User: The target is a DUF1905 domain-containing protein from Cryobacterium.

Target sequence: MPAQEDYPQNIDTTFTATVTTERNSGWTCVVMPESGVFFGTRKPVKVAGTIDGHPFTATLLPMGDGTHMVPLKAALRKTIGKVIGDEAEVHLDQRFS

Starting minibinder: DVKSKLLNLIEEFFGSIEDLRPEVTEELVRRVVDRFESHGVDDDFIQLFQFLVSRVRKGIISPEEAIEMLKDFAAEQ

The two are predicted to dock like this:
Amino acid sequence: MPAQEDYPQNIDTTFTATVTTERNSGWTCVVMPESGVFFGTRKPVKVAGTIDGHPFTATLLPMGDGTHMVPLKAALRKTIGKVIGDEAEVHLDQRFS
Amino acid sequence: DVKSKLLNLIEEFFGSIEDLRPEVTEELVRRVVDRFESHGVDDDFIQLFQFLVSRVRKGIISPEEAIEMLKDFAAEQ
Repeated sequence: MPAQEDYPQNIDTTFTATVTTERNSGWTCVVMPESGVFFGTRKPVKVAGTIDGHPFTATLLPMGDGTHMVPLKAALRKTIGKVIGDEAEVHLDQRFS
Repeated sequence: DVKSKLLNLIEEFFGSIEDLRPEVTEELVRRVVDRFESHGVDDDFIQLFQFLVSRVRKGIISPEEAIEMLKDFAAEQ
């Protein structure tokens, strides 16, 4: 087993991003700037935190350019009431992978 | 069951994707999505699938990683 298997890891980062559509899937998302540097990986990353103060979990997915997209599942979008073009504030406080 | 059969379809798709020409891949994706839709598969799952196809085609994610992510997503339901 790898020595880096302790879960969850506490993290603390906040970013603001525009709600947009990921063009290959049509999935509503926000993109975390410089996330590859923050996490030290270009692989998918499982996290928890809040978006506009509402708790959520997600798997952050690599975009290929050093960022990750944060998919906004349908139920979460209804809870936060945001649409394409709105800005959302994301705070991440746990990393599970 | 239906969930197991759909996951087997995903494994078969990603197991063959690197051997296919792009136009064949596009047609197969459409057939897989149609099958997911006909079984009432959650839209978030379908969007994850389509996103992962694009990442695998660009070499950003391996087929094996894509399969594992889809399995993980399905298990969280």

Advisor: The structures and effects I describe come from computational predictions, not measurements, and real binding may differ.

User: Binder L48, in helix 3, rests against target W27. Tell me whether the L48M variant gains or loses affinity.

Advisor: It is predicted to lose a great deal, and the complex can no longer be modelled reliably. Methionine is also hydrophobic, but leucine's branched, less flexible shape may fit the tryptophan better.

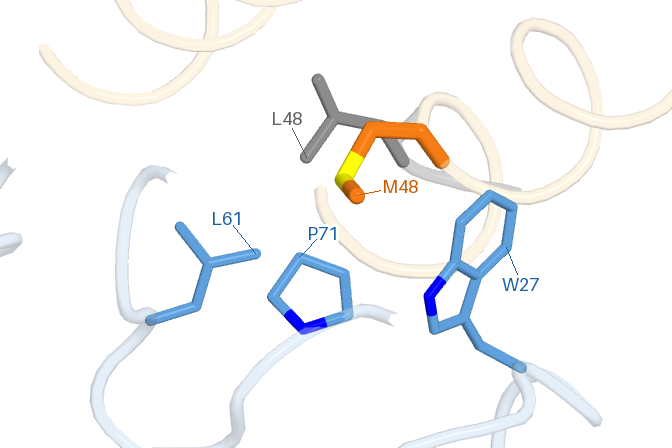
L48M beside target W27, L61 and P71, with the old side chain gray, the new one orange and target residues blue. Dashes in these pictures mark polar contacts in a single prediction; the text goes by what most predictions agree on, which may be fewer bonds.

User: Binder E65, in helix 4, forms a salt bridge with target K43. I'm thinking about E65W. Worth it?

Advisor: Probably not; binding is predicted to fall sharply. The tryptophan lies against target K43 and P44, but the salt bridge goes. Binder I61 also loses target P62, and binder F73 loses target W27, suggesting that the bulky ring disturbs the wider fit.

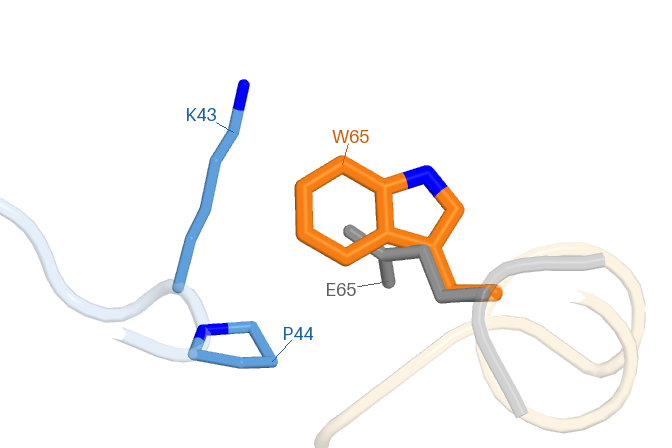
E65W with target K43 and P44.

User: Binder F51, in helix 3, nestles among target E22, L61, M63 and M69. Does F51L weaken binding?

Advisor: Yes, severely in the prediction, which gives no dependable placement for the binder. Leucine probably cannot fill this largely hydrophobic pocket as a broad aromatic ring does.

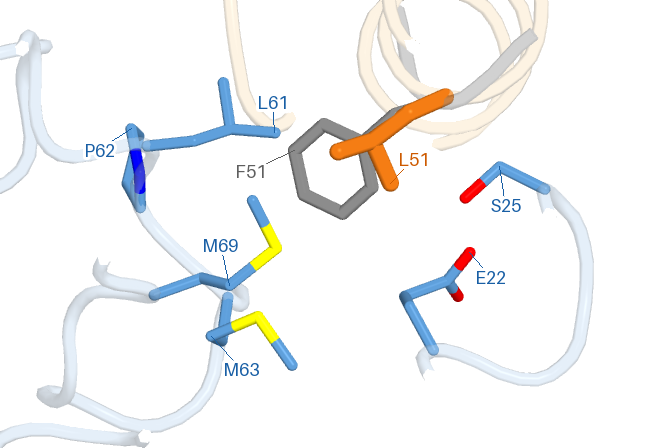
F51L with target E22, L61, M63 and M69.

User: Binder Q47, in helix 3, hydrogen-bonds to the backbone of target G26 and leans on W27. Does Q47L gain or lose affinity?

Advisor: It loses heavily, according to the model, and the binding position becomes uncertain. Leucine's side chain cannot hydrogen-bond, so the link to the target backbone may be what is missing.

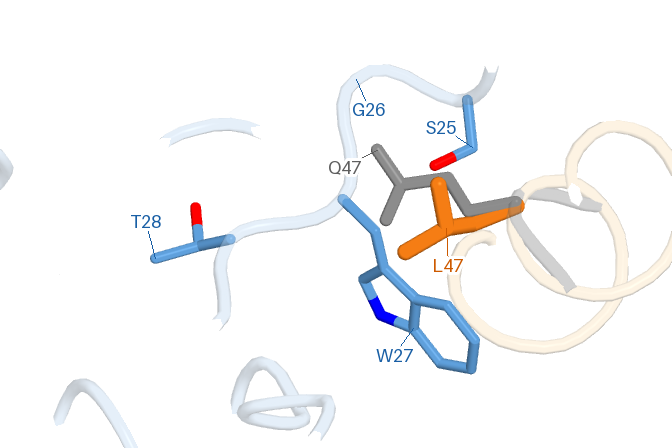
Q47L overlaid on the reference pose, with target S25, G26 and W27.

User: Binder Q50, also in helix 3, touches target S25. Is Q50K worth making?

Advisor: Probably, yes. A gain in binding is predicted, and this variant becomes the reference. Lysine still touches target S25, while the salt bridge between binder E76 and target K73 disappears. Those contacts don't explain the improvement.

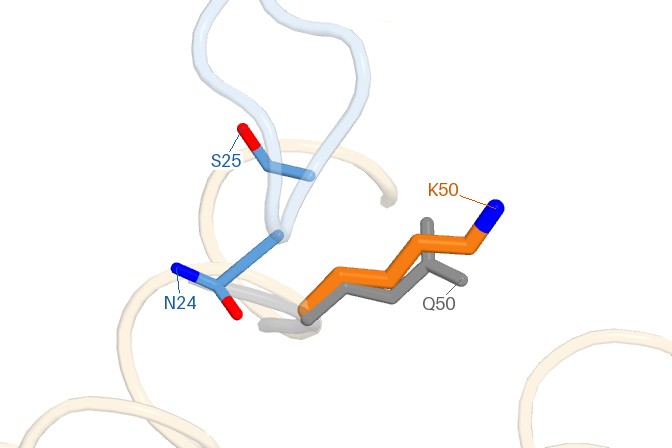
Q50K with target N24 and S25.

User: With K50 in place, binder Q47 hydrogen-bonds to both target W27 and the G26 backbone. Does Q47K weaken binding?

Advisor: Yes, it is predicted to. Lysine lies along target S25, G26 and W27 but makes neither hydrogen bond, and its positive charge comes close to target R77. Lost bonds and repulsion could both contribute.

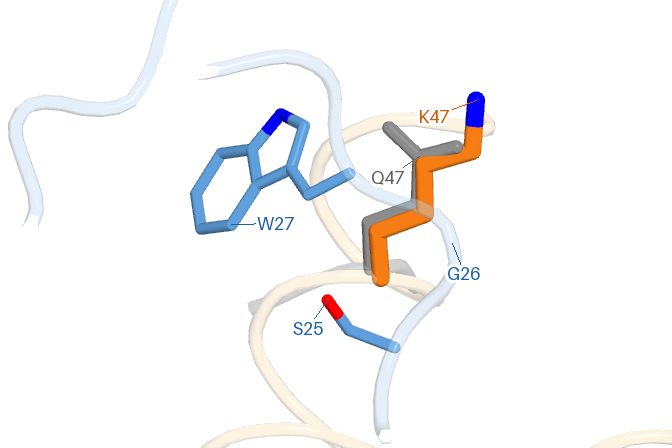
Q47K with target S25, G26 and W27.

User: Back to binder F51, in the pocket of target E22, L61, M63 and M69. Tell me whether F51M gains or loses affinity.

Advisor: A large loss is expected, with no trustworthy model of the complex. Methionine is hydrophobic and adaptable, but it likely cannot replace the flat, rigid surface of the ring.

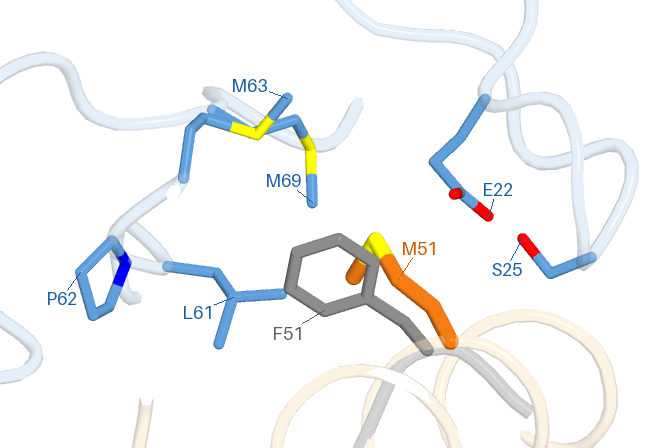
F51M with target E22, L61, M63 and M69.

User: I'm thinking about F51L in that same pocket, now alongside K50. Worth it?

Advisor: Probably not; predicted binding drops steeply, and the binder again has no clear position. The gain from K50 apparently cannot make up for removing the ring.

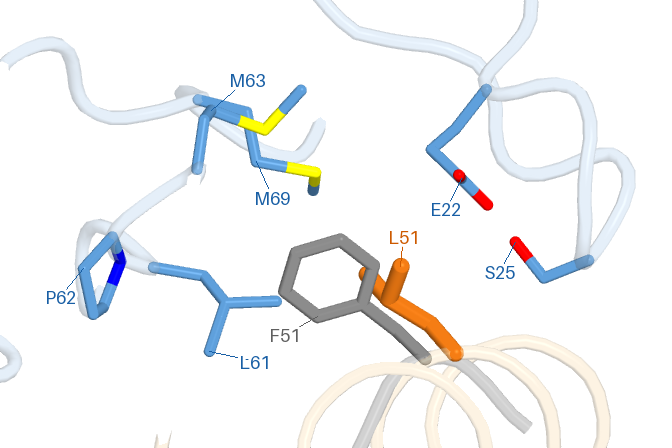
F51L on the K50 binder, with target E22, L61, M63 and M69.

User: Binder K50 sits against target S25. Does K50R weaken binding?

Advisor: No, binding looks about the same in the prediction, and the reference keeps lysine. Arginine holds the contact with target S25, which binder F51 now touches too. Either long, positive side chain seems to serve here.

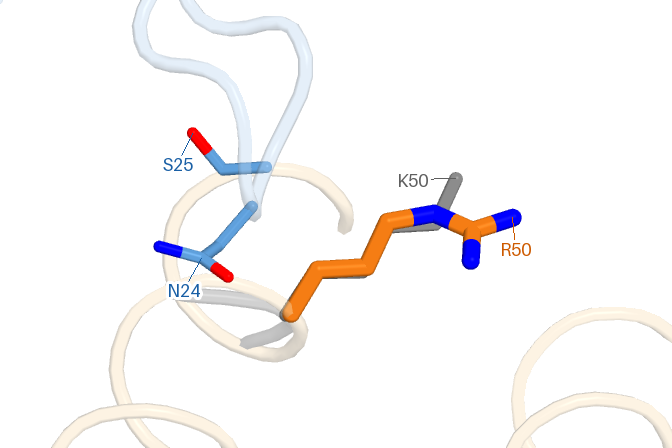
K50R with target N24 and S25.

User: Binder F73, in helix 4, lies against target K73 in the reference. Does F73L gain or lose affinity?

Advisor: It loses a lot of predicted affinity. Leucine makes no lasting contact with the target. Binder D44 also loses its hydrogen bonds to target W27 and the A74 backbone, along with its contact with target K73. The ring may brace this whole patch.

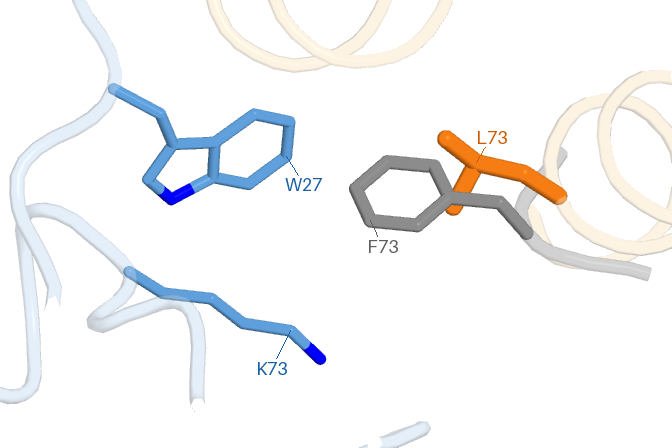
F73L with target W27 and K73.

User: What about F73Y, at that same contact with target K73? Worth it?

Advisor: Not for binding; little change is expected, so F73 stays. Tyrosine still rests on target K73. Together with the leucine result, this suggests that the aromatic ring matters and an added hydroxyl is tolerated.

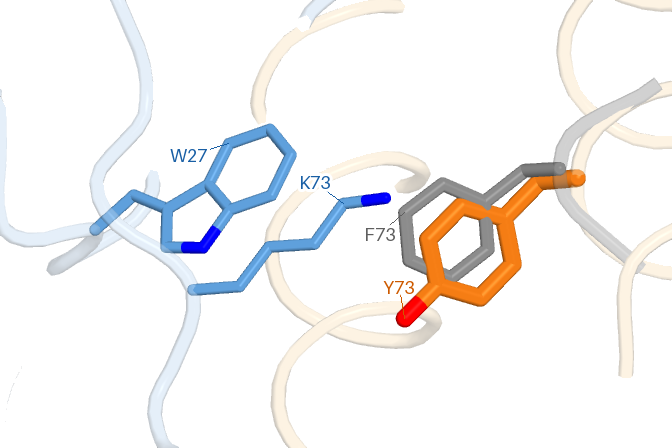
F73Y with target W27 and K73.

User: Binder Q47 has its hydrogen bonds to target G26 and W27. Does Q47L weaken binding when K50 is present?

Advisor: Yes, the model predicts a loss, though a less drastic one than on the starting binder. Leucine touches target G26 and W27 without hydrogen-bonding, and binder R55 gains a hydrogen bond to target N24. Contact alone seems a poor substitute for the bonds of glutamine's amide.

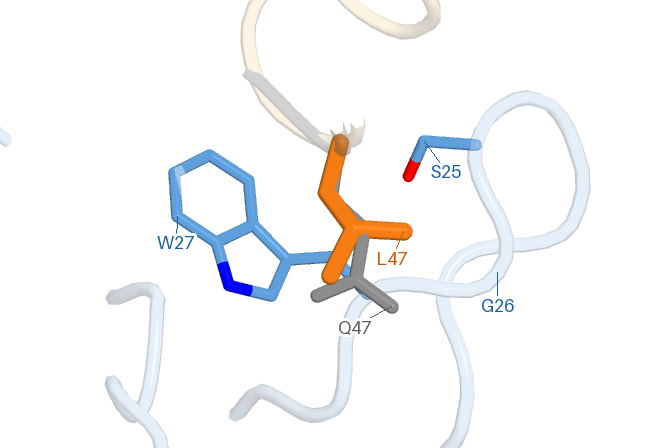
Q47L on the K50 binder, with target S25, G26 and W27.

User: Binder I61, in the loop between helices 3 and 4, touches target P62. Tell me whether I61W gains or loses affinity.

Advisor: It loses substantially in the prediction. Tryptophan reaches target P44 and L61 as well as P62, but binder I60 comes away from P62. The large ring may push the loop out of place, so touching more of the target need not help.

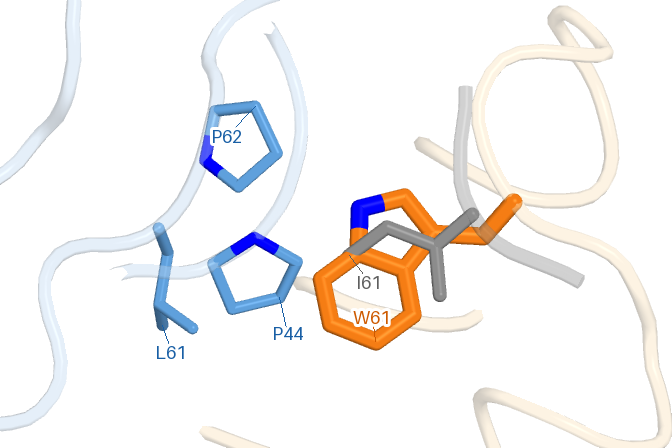
I61W with target P44, L61 and P62.

User: Its loop neighbor, binder I60, covers target P62 and G64. I'm thinking about I60S. Worth it?

Advisor: Probably not; a large fall in binding is predicted. Serine keeps no consistent hold on the target, though binder L48 picks up a contact with target L61. A small polar residue likely leaves bare the surface that isoleucine covered.

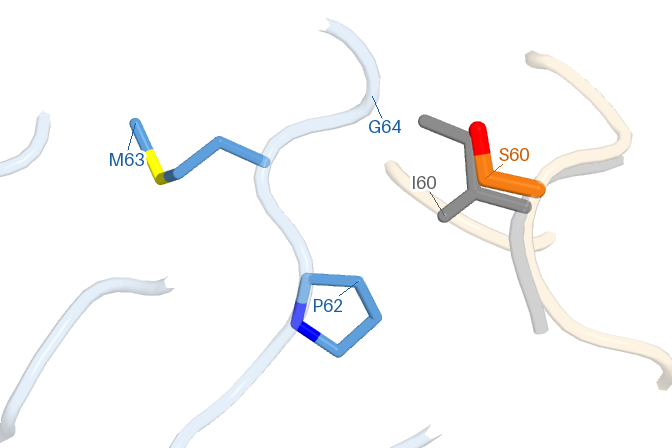
I60S with target P62, M63 and G64.

User: Returning to binder I61 and its contact with target P62, does I61E weaken binding?

Advisor: Yes, greatly, by the prediction, and the arrangement of the two proteins is left in doubt. Proline offers a carboxylate no partner, so glutamate would probably give up water with little in return.

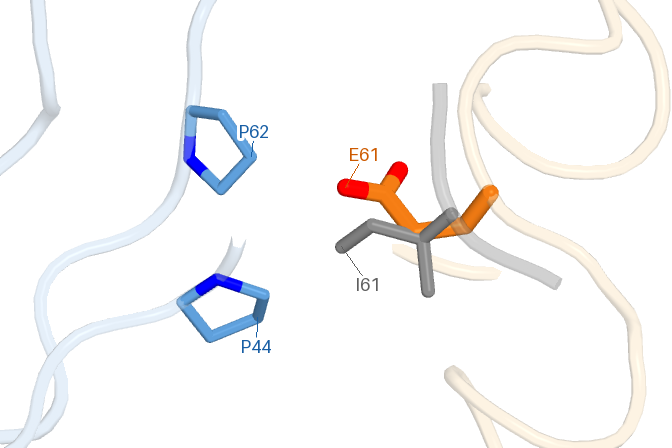
I61E with target P44 and P62.

User: Take binder F51 again, surrounded by target E22, L61, M63 and M69. Does F51K gain or lose affinity?

Advisor: It is expected to lose badly, and no convincing complex emerges. Lysine might in principle pair with target E22, but it lacks the ring, as leucine and methionine do, and it would bring charge into mostly nonpolar surroundings.

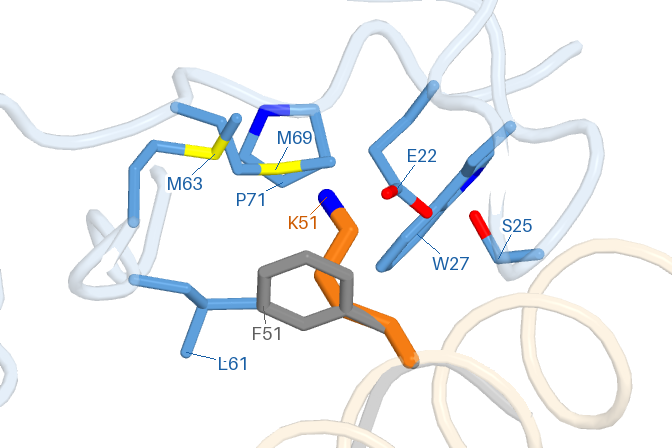
F51K overlaid on the reference pose, with target E22, L61, M63 and M69.

User: Binder D44, in helix 3, hydrogen-bonds to target W27 and the A74 backbone, and touches target K73. Is D44K worth making?

Advisor: Probably not; predicted binding falls a long way, and the model cannot settle the binder's position. Lysine cannot accept hydrogen bonds as aspartate does, and it would probably be repelled by target K73 and R77.

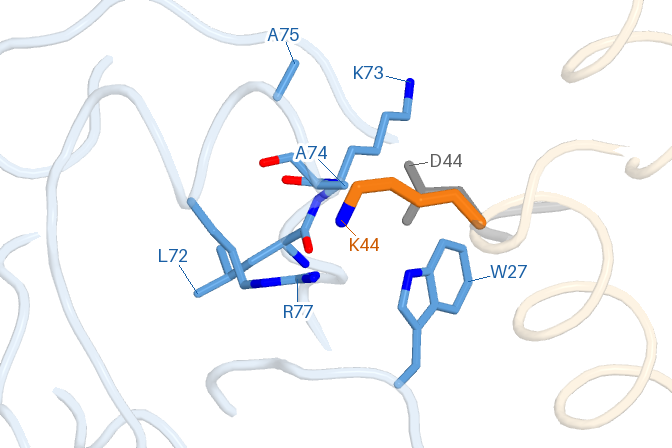
D44K overlaid on the reference pose, with target W27, K73, A74 and R77.

User: Binder M69, in helix 4, contacts target P44 and L61. Does M69Q weaken binding?

Advisor: No, it is predicted to strengthen it, and this variant becomes the reference. Glutamine keeps target P44 but gives up L61, and binder E65 now touches P44 too. A polar side chain may suit this spot if it is partly exposed to water, but the contacts give no clear reason for the gain.

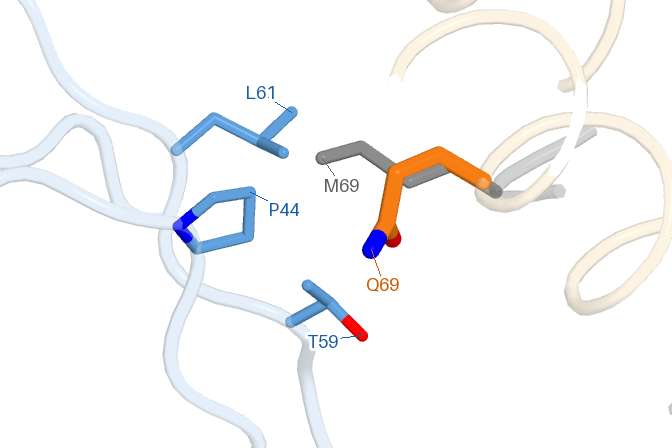
M69Q with target P44, T59 and L61.

User: With K50 and Q69 both present, binder F51 still sits among target E22, L61, M63 and M69. Tell me whether F51L gains or loses affinity.

Advisor: Once more a large loss is predicted, with no reliable bound structure. The pocket seems to need the ring regardless of these other mutations.

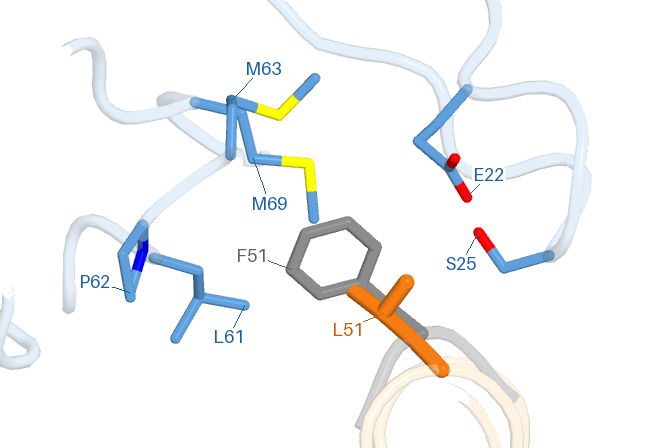
F51L on the K50 and Q69 binder, with target E22, L61, M63 and M69.

User: Which design comes out best, and what does this target want from a binder?

Advisor: The best carries Q50K and M69Q. It is predicted to bind far better than the starting binder, and its interface is modelled with confidence.

Final sequence: DVKSKLLNLIEEFFGSIEDLRPEVTEELVRRVVDRFESHGVDDDFIQLFKFLVSRVRKGIISPEEAIEQLKDFAAEQ

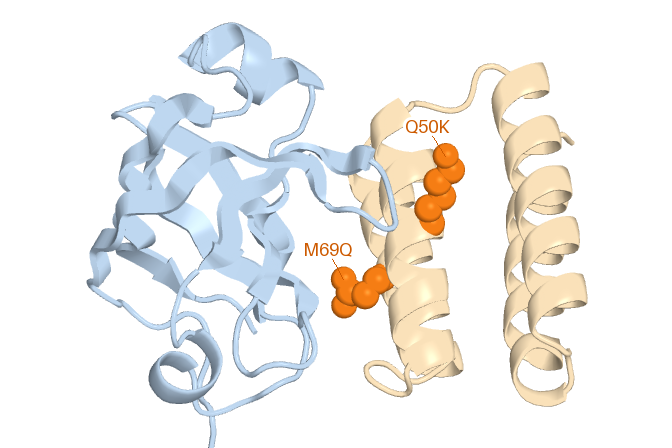
The whole final complex, with the target pale blue, the binder pale orange and the side chains changed from the start as orange spheres.

The predictions favor keeping the core of binder helix 3. That means the F51 ring in the pocket of target E22, L61, M63 and M69, and the branched L48 against target W27. It also means hydrogen bonds from binder D44 to target W27 and the A74 backbone, and from binder Q47 to target W27 and the G26 backbone.

Around that core, they favor isoleucines at binder 60 and 61 over target P62, and phenylalanine or tyrosine at binder 73 against target K73. The predicted gains come from lysine at binder 50, where arginine does about as well, and glutamine at binder 69.

They argue against removing the rings at binder 51 or 73, putting lysine at 44 or 47 near the target's positive residues, or trading the amide at 47 for leucine. They also disfavor methionine at 48, serine at 60, glutamate at 61, and bulky tryptophan at 61 or 65.